Student: The target, a DUF2623 family protein from Enterobacteriaceae, has a lone tryptophan, and the starting antibody Fv sits against it.

Target sequence: MKNEFARGVMDGMKSQHPQEIAAFTDYRADYKRGFILGYCHQLERRYGEMALAAWKAGILTRRYGLDQALMREFFTDFRSERLVRSFNRGYQEAAALPAPGAAA

Starting Fv: VH: QVQLQESGPGLVKPSETLSLTCAVSGYSISGGYYWGWIRQPPGKGLEWIGSIYHTGTAYYNPSLKSRVTISVDTSKNQFSLKLSSVTAADTAVYYCAGRYDDDYYFDNWGQGTLVTVSS VL: QSVLTQPPSVSAAPGQKVTISCSGSSSRLHYVFVSWYQQLPGTAPKLLIYDDDKRPSGIPDRFSGSKSGTSATLGITGLQTGDEADYYCGTRKGNNKFVFGGGTKLEIK

Here is the predicted structure of the unmutated complex.
């Protein structure tokens, strides 16, 4: 499959829980970025809080070893810095990620 | 410059309905704000009661939801609060305030009006 | 439920610095934005800080805000007797609801 990004997005939109980093070690960076964005789209639909989705994206970006600046661009909104700030917070705080399934 | 002014009776009898109106001036009520009611019992903290968007969609504090109705009259550039079945615990200063769009704060507040619930 | 906890009171002498904390009972503070309000005696609340650390026009820079993890902090330096007031934190929740902290009385001694 040549479009790993699109495949990642589709898998992320179906995922109830993010995968552990070990499960993603052999996957391309494009797939991992797609997965994060698809998962965040699902979160936004489920909870209606885009800031939550951006924060989770930051956490997963760091945990998956992806470039922060590249992923951050997906959360740029010229009207507000809020999503970028939430993304950056998640990236900085990734070591404090709760066990799988914890919401808070 | 958004300006907000509360009005309504300052005294309400127990079991009756508290009714307040907030007049919005210097800005259209349809201009993108969520219009809120916040109250403060004497010597106590701020309690968000609810907010309304100009379309009529309202959001309420779960602790008060069964007794609260917020409404908007776009033709008068006003929104209102009704709190039913009041008791002495509902004695408070009532503020109206505006929160723009996706903002996380109320940027404009009325002066507040004291409503006393007493026989 | 989404309770924002503030100390009931803090005090300091004129010219000193004070901080007022605002903490949540959940991880929600990680991704939302906190506002701070000053309520001088007998007056309506006034927006003091928004988006964790930004000041509206007209608010002097001796008022500052920050947020780390699950706690937001209001800092006030160069304390003046006119700063004696109640201070509230607040934030929007999903579905356009709102919550305030319990408030902190600042005494200048």
């Amino acid at each position: 499959m040549k479009n790993e990004f699109a495949r990642g997005v589709m898998d992320g939109m179906k995922s109830q829980h993010p995968q552990e980093i070990a499960a993603f070690t052999d996957y391309r960076a494009d797939y991992k970025r797609g997965f994060i964005l698809g998962y965040c789209h699902q979160l936004e639909r489920r909870y209606g809080e885009m800031a939550l989705a951006a924060w989770k994206a930051g956490i997963l970006t760091r945990r998956y070893g992806l470039d922060q600046a590249l992923m951050r661009e997906f959360f740029t909104d010229f009207r507000s810095e809020r999503l970028v700030r939430s993304f950056n917070r998640g990236y900085q705080e990734a070591a404090a990620l709760p066990a799988p399934g914890a919401a808070a | 410059q958004v300006q907000l002014q509360e009005s309504g009776p300052g005294l309400v009898k127990p079991s009756e309905t508290l009714s307040l109106t907030c007049a919005v001036s210097g800005y259209s009520i349809s201009g993108g704000y969520y219009w809120g009611w916040i109250r403060q019992p004497p010597g106590k903290g701020l309690e968000w009661i609810g907010s309304i968007y100009h379309t009529g969609t309202a959001y309420y504090n779960p602790s008060l939801k069964s007794r609260v109705t917020i409404s908007v009259d776009t033709s008068k550039n006003q929104f209102s609060l009704k709190l039913s079945s009041v008791t002495a615990a509902d004695t408070a200063v009532y503020y109206c305030a505006g929160r723009y769009d996706d903002d996380y704060y109320f940027d404009n507040w009325g002066q507040g009006t004291l409503v006393t619930v007493s026989s | 439920q989404s309770v924002l906890t503030q100390p009931p009171s803090v005090s300091a002498a004129p010219g000193q610095k004070v901080t007022i904390s605002c903490s949540g009972s959940s991880s929600r503070l990680h991704y939302v934005f906190v506002s701070w309000y000053q309520q001088l005696p007998g007056t309506a609340p006034k927006l003091l800080i928004y988006d964790d650390d930004k000041r509206p026009s007209g608010i002097p820079d001796r008022f500052s805000g920050s947020k780390s993890g699950t706690s937001a902090t209001l800092g006030i330096t160069g304390l003046q007797t006119g700063d004696e007031a109640d201070y509230y934190c607040g934030t929007r929740k999903g579905n356009n609801k709102f919550v305030f902290g319990g408030g902190t009385k600042l005494e200048i001694k």

What surrounds that tryptophan?

Tutor: W55 lies in a helical patch with A51 and L52. The site also includes the basic R82, R85 and R89 and the acidic E49 and E93. Target residues have no prefix; H: and L: mark the antibody's heavy and light chains, each numbered sequentially. Every structure and binding verdict here comes from computation, with nothing measured. Each design is compared with the template, the best design so far.

Student: What does L:Y31V do?

Tutor: Predicted affinity is lower. In CDR-L1, the tyrosine rests against A51, L52 and W55, and its backbone hydrogen-bonds to S86. The valine design has no reliable pose, but a short side chain probably covers that patch poorly.

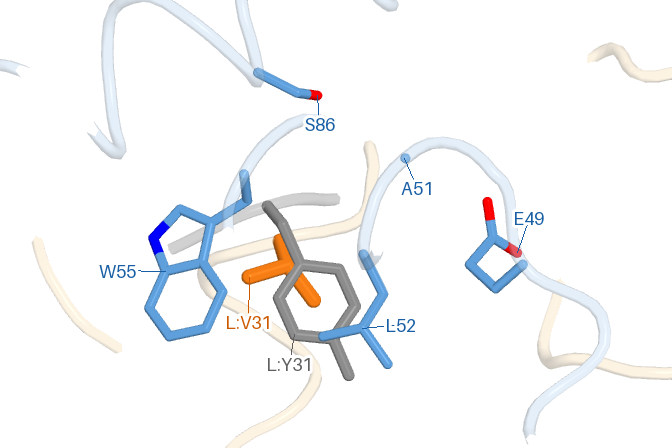
L:Y31V near E49, A51, L52, W55 and S86, with the old side chain gray, the new one orange and target residues blue. Throughout, dashed lines are the polar contacts of just the one model drawn; some don't hold up in repeat predictions, and the text doesn't count them.

Student: And L:F33D?

Tutor: Predicted binding is greatly reduced. This CDR-L1 phenylalanine lies against R82, R85 and R89, and the aspartate design cannot be placed with confidence. Arginines offer flat faces and aliphatic stems as well as charge, which may suit a ring better than a small acid.

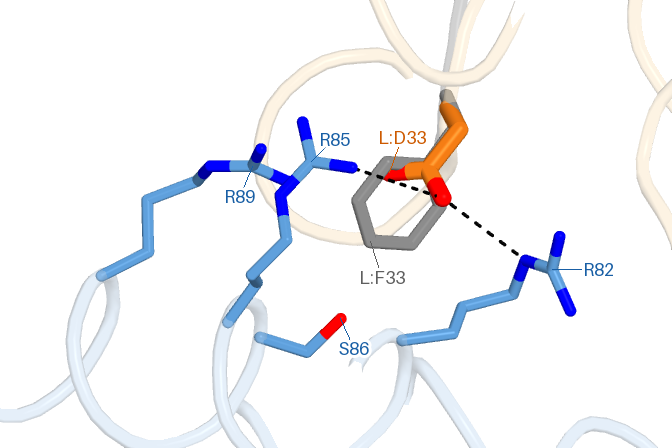
L:F33D beside R82, R85, S86 and R89.

Student: What about H:Y104F?

Tutor: It is far inferior by the score, with no dependable pose. The CDR-H3 tyrosine leans on R82. Only its hydroxyl is removed, so that group appears to matter, though the contacts don't show why.

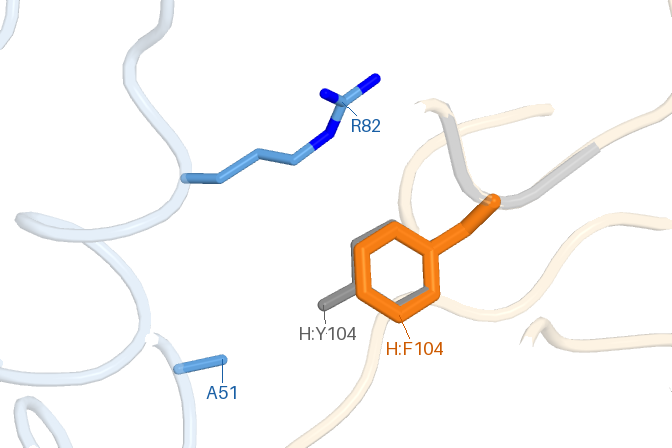
H:Y104F overlaid on the template's pose, with A51 and R82.

Student: How does H:Y105F+L:D52R fare?

Tutor: The pair is predicted to destabilize the complex severely, and the pose becomes uncertain. H:Y105 in CDR-H3 only grazes R82, whereas L:D52 in CDR-L2 forms salt bridges with R85 and R89. Putting arginine among arginines is the likelier problem, but the edits aren't separated.

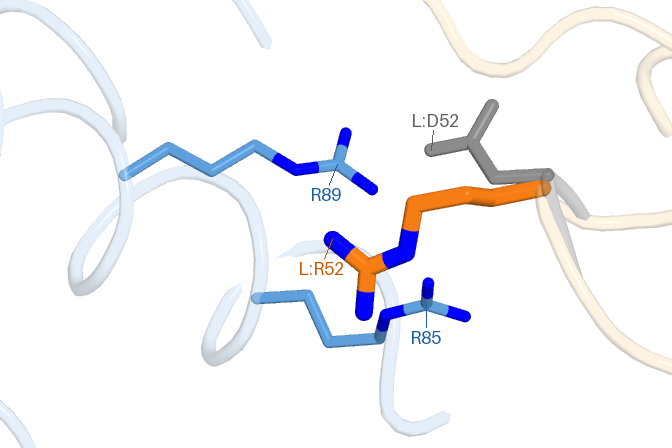
L:D52R overlaid on the template's pose, with R85 and R89.

Student: What happens with L:V32A?

Tutor: Predicted binding is improved, and this design becomes the template. Valine and alanine both hydrogen-bond to R89 through the backbone, so the contacts leave the gain unexplained. Perhaps a smaller side chain lets CDR-L1 settle more easily.

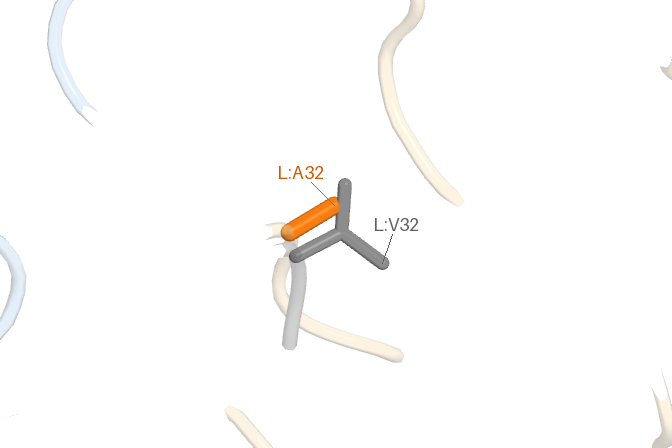
L:V32A, with no target residue close enough to be drawn.

Student: And L:Y31R?

Tutor: Predicted affinity is much lower. No trustworthy pose replaces the tyrosine's fit against A51, L52 and W55. Arginine has the length that valine lacks, so reach alone seems insufficient; this mostly nonpolar patch probably prefers an uncharged ring.

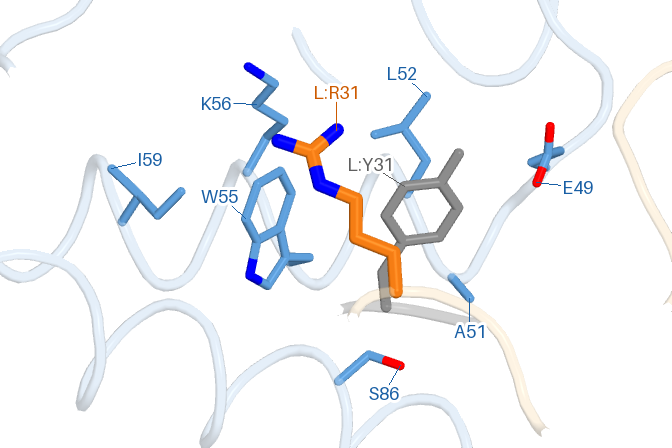
L:Y31R overlaid on the template's pose, with E49, A51, L52, W55, K56, I59 and S86.

Student: What comes of L:Y31W+L:N96G?

Tutor: That design is superior by the score, and both edits enter the template. Tryptophan keeps the packing against A51, L52 and W55 and the backbone bond to S86, while also reaching E49. Position L:96 in CDR-L3 has no lasting target contact before or after. The broader ring is a plausible cause, although neither edit appears alone.

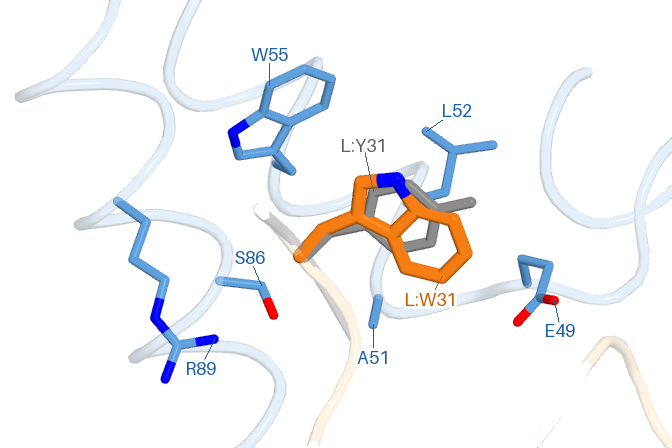
L:Y31W among E49, A51, L52, W55, S86 and R89.

Student: How about L:N95I?

Tutor: Predicted binding is essentially unchanged, so the template keeps asparagine. That CDR-L3 residue just brushes G48, and isoleucine finds no consistent partner. There seems to be little here to gain or lose.

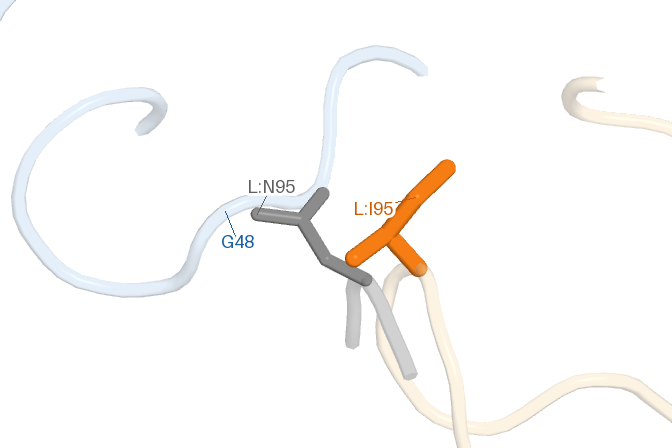
L:N95I near G48.

Student: What does L:D51P+L:D53G give?

Tutor: A design far inferior by the score, whose placement is unreliable. In CDR-L2, L:D51 nestles against R82, pairs with its charge and makes a backbone hydrogen bond to R85, while L:D53 forms a salt bridge with R85. The edits strip negative charge from opposite a basic helix and may also distort the loop; their individual shares are unknown.

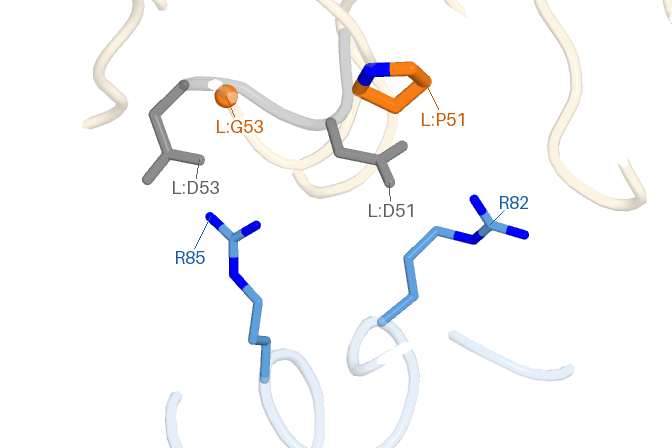
L:D51P+L:D53G overlaid on the template's pose, with R82 and R85.

Student: And L:G94E?

Tutor: It is predicted to destabilize the complex strongly. The CDR-L3 glycine hydrogen-bonds to E49 through its backbone, whereas glutamate only skims Y47 and E49. The binder shifts: H:Y104 gains a hydrogen bond to E49, but L:F33 comes away from R89. There may be little room for a side chain, and an acid beside E49 could add repulsion.

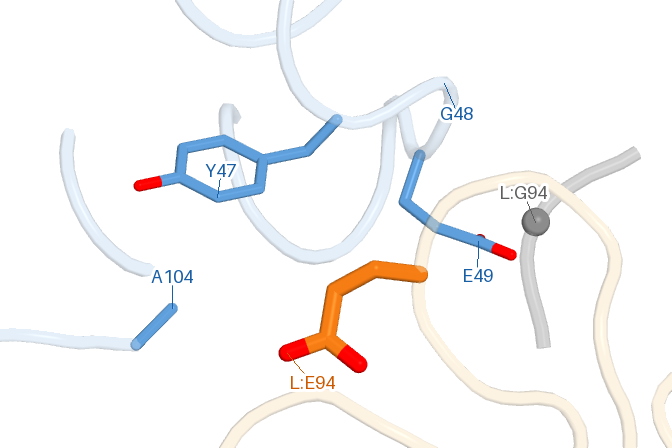
L:G94E near Y47, G48, E49 and A104.

Student: What is the effect of H:Y104T?

Tutor: Predicted affinity falls sharply. Threonine hardly reaches R82, where tyrosine packs, and the backbone bond from L:A32 to R89 disappears too. Together with the phenylalanine result, this suggests the position needs both the ring and the hydroxyl at its tip.

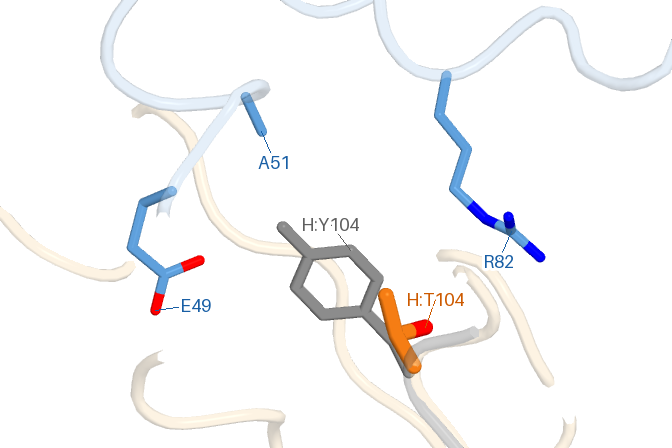
H:Y104T with E49, A51 and R82.

Student: What about L:F33T?

Tutor: Predicted binding is greatly reduced, and no convincing pose emerges. Threonine is neutral, yet fares badly like aspartate, which points to losing the ring's broad contact with R82, R85 and R89 as the shared problem.

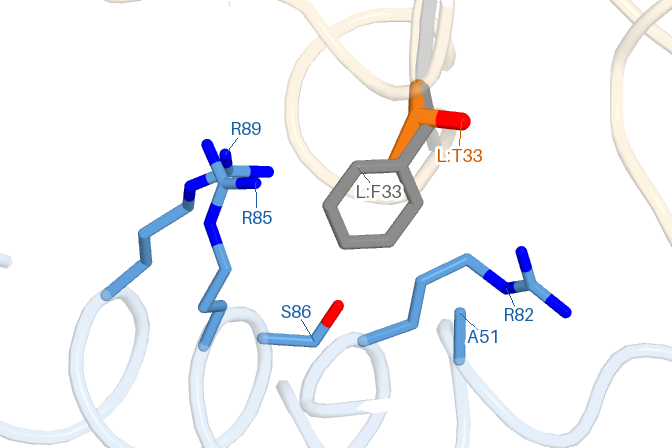
L:F33T overlaid on the template's pose, with A51, R82, R85, S86 and R89.

Student: And L:D52T?

Tutor: By the score it is far inferior, with an unresolved pose. Threonine cannot reproduce the aspartate's salt bridges to R85 and R89. Since this edit comes alone and adds no positive charge, losing the acid looks costly in itself.

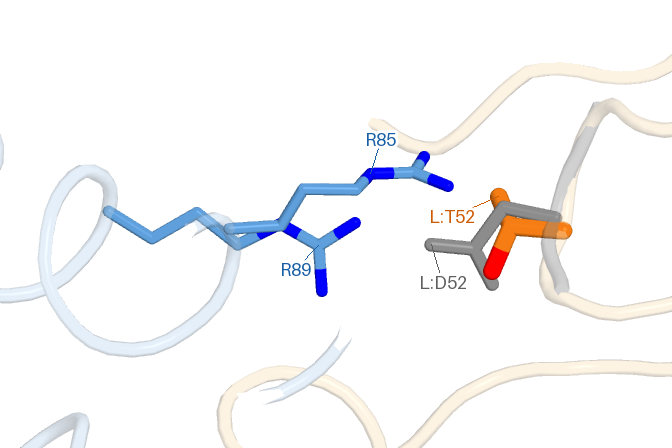
L:D52T overlaid on the template's pose, with R85 and R89.

Student: How does L:F33P+L:G94L turn out?

Tutor: Predicted affinity is much lower, and the model cannot settle on a pose. Proline removes the ring lying against the arginines, while leucine adds bulk where the glycine backbone meets E49. Either could be responsible, since other edits at each position also fare badly.

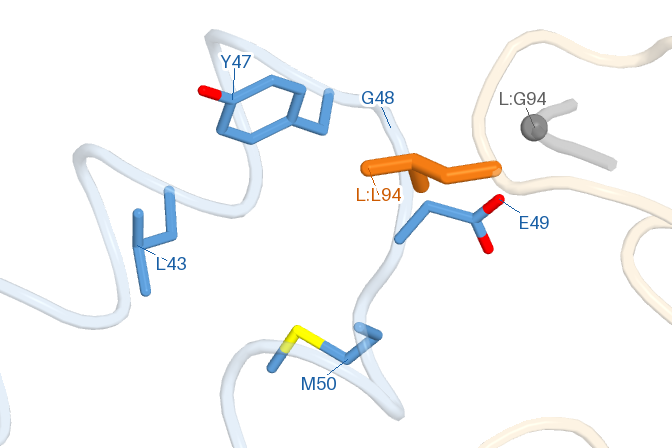
L:G94L overlaid on the template's pose, with L43, Y47, G48, E49 and M50.

Student: What does L:H30R do?

Tutor: It is predicted to stabilize the complex and joins the template. The CDR-L1 histidine packs against W55 and E93 and hydrogen-bonds to E93. Arginine preserves that packing and makes a salt bridge with E93, so the charge pairing probably accounts for the gain.

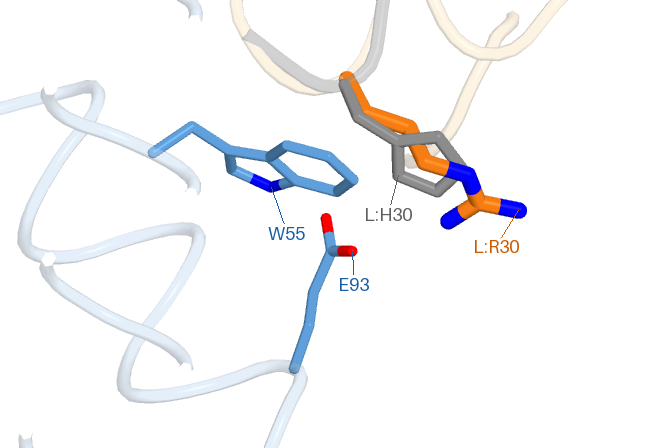
L:H30R beside W55 and E93.

Student: And L:F33S?

Tutor: Predicted binding is heavily reduced, again without a credible pose. Serine presumably leaves most of the ring's space against R82, R85 and R89 unfilled, consistent with the other replacements here.

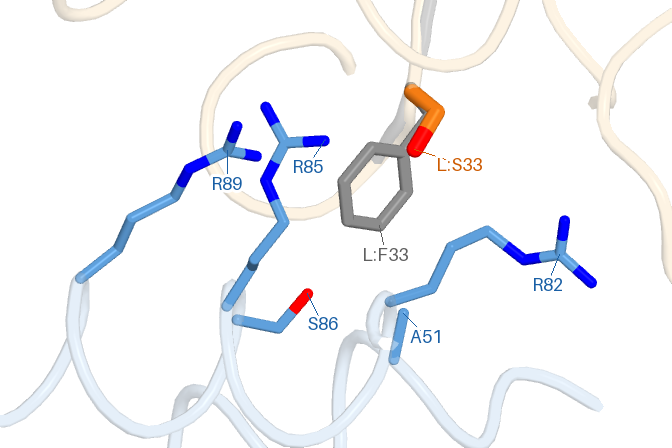
L:F33S overlaid on the template's pose, with A51, R82, R85, S86 and R89.

Student: Which design is best overall?

Tutor: The one carrying L:H30R+L:Y31W+L:V32A+L:N96G. It is far superior to the start by the score, and its interface is predicted with confidence.

Final Fv: VH: QVQLQESGPGLVKPSETLSLTCAVSGYSISGGYYWGWIRQPPGKGLEWIGSIYHTGTAYYNPSLKSRVTISVDTSKNQFSLKLSSVTAADTAVYYCAGRYDDDYYFDNWGQGTLVTVSS VL: QSVLTQPPSVSAAPGQKVTISCSGSSSRLRWAFVSWYQQLPGTAPKLLIYDDDKRPSGIPDRFSGSKSGTSATLGITGLQTGDEADYYCGTRKGNGKFVFGGGTKLEIK

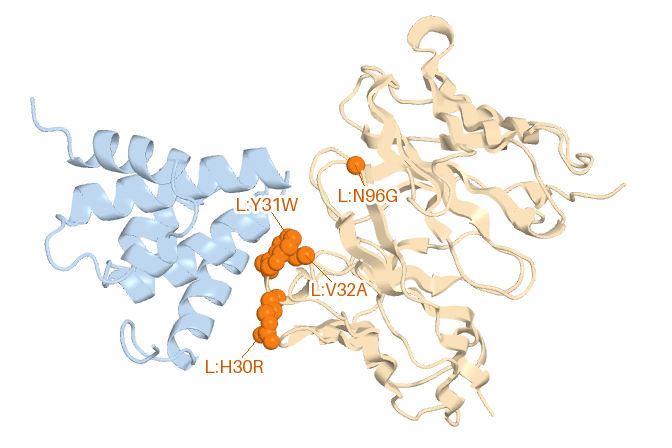
The whole final complex, with the target pale blue, the binder pale orange and side chains that differ from the start as orange spheres.

Student: So what does this target want from a binder?

Tutor: The predictions favor aromatic packing with matched charges around it. Against the patch of A51, L52 and W55, they favor a large ring at L:31, tryptophan in the best design. Beside it, arginine suits L:30, where it reaches both W55 and E93, and alanine is preferred to valine at L:32.

Along R82, R85 and R89, they favor phenylalanine at L:33, tyrosine at H:104 and the aspartates at L:51, L:52 and L:53, with the clearest individual evidence among those acids for L:D52. H:D102 and H:D103 also pair with R82, and L:R28 and L:R92 with E49, though no edit probes them. Glycine is favored at L:94, where the backbone meets E49.

The predictions argue against shrinking the interface rings, putting arginine at L:31, removing the hydroxyl of H:Y104, giving up negative charge in CDR-L2 or crowding L:94.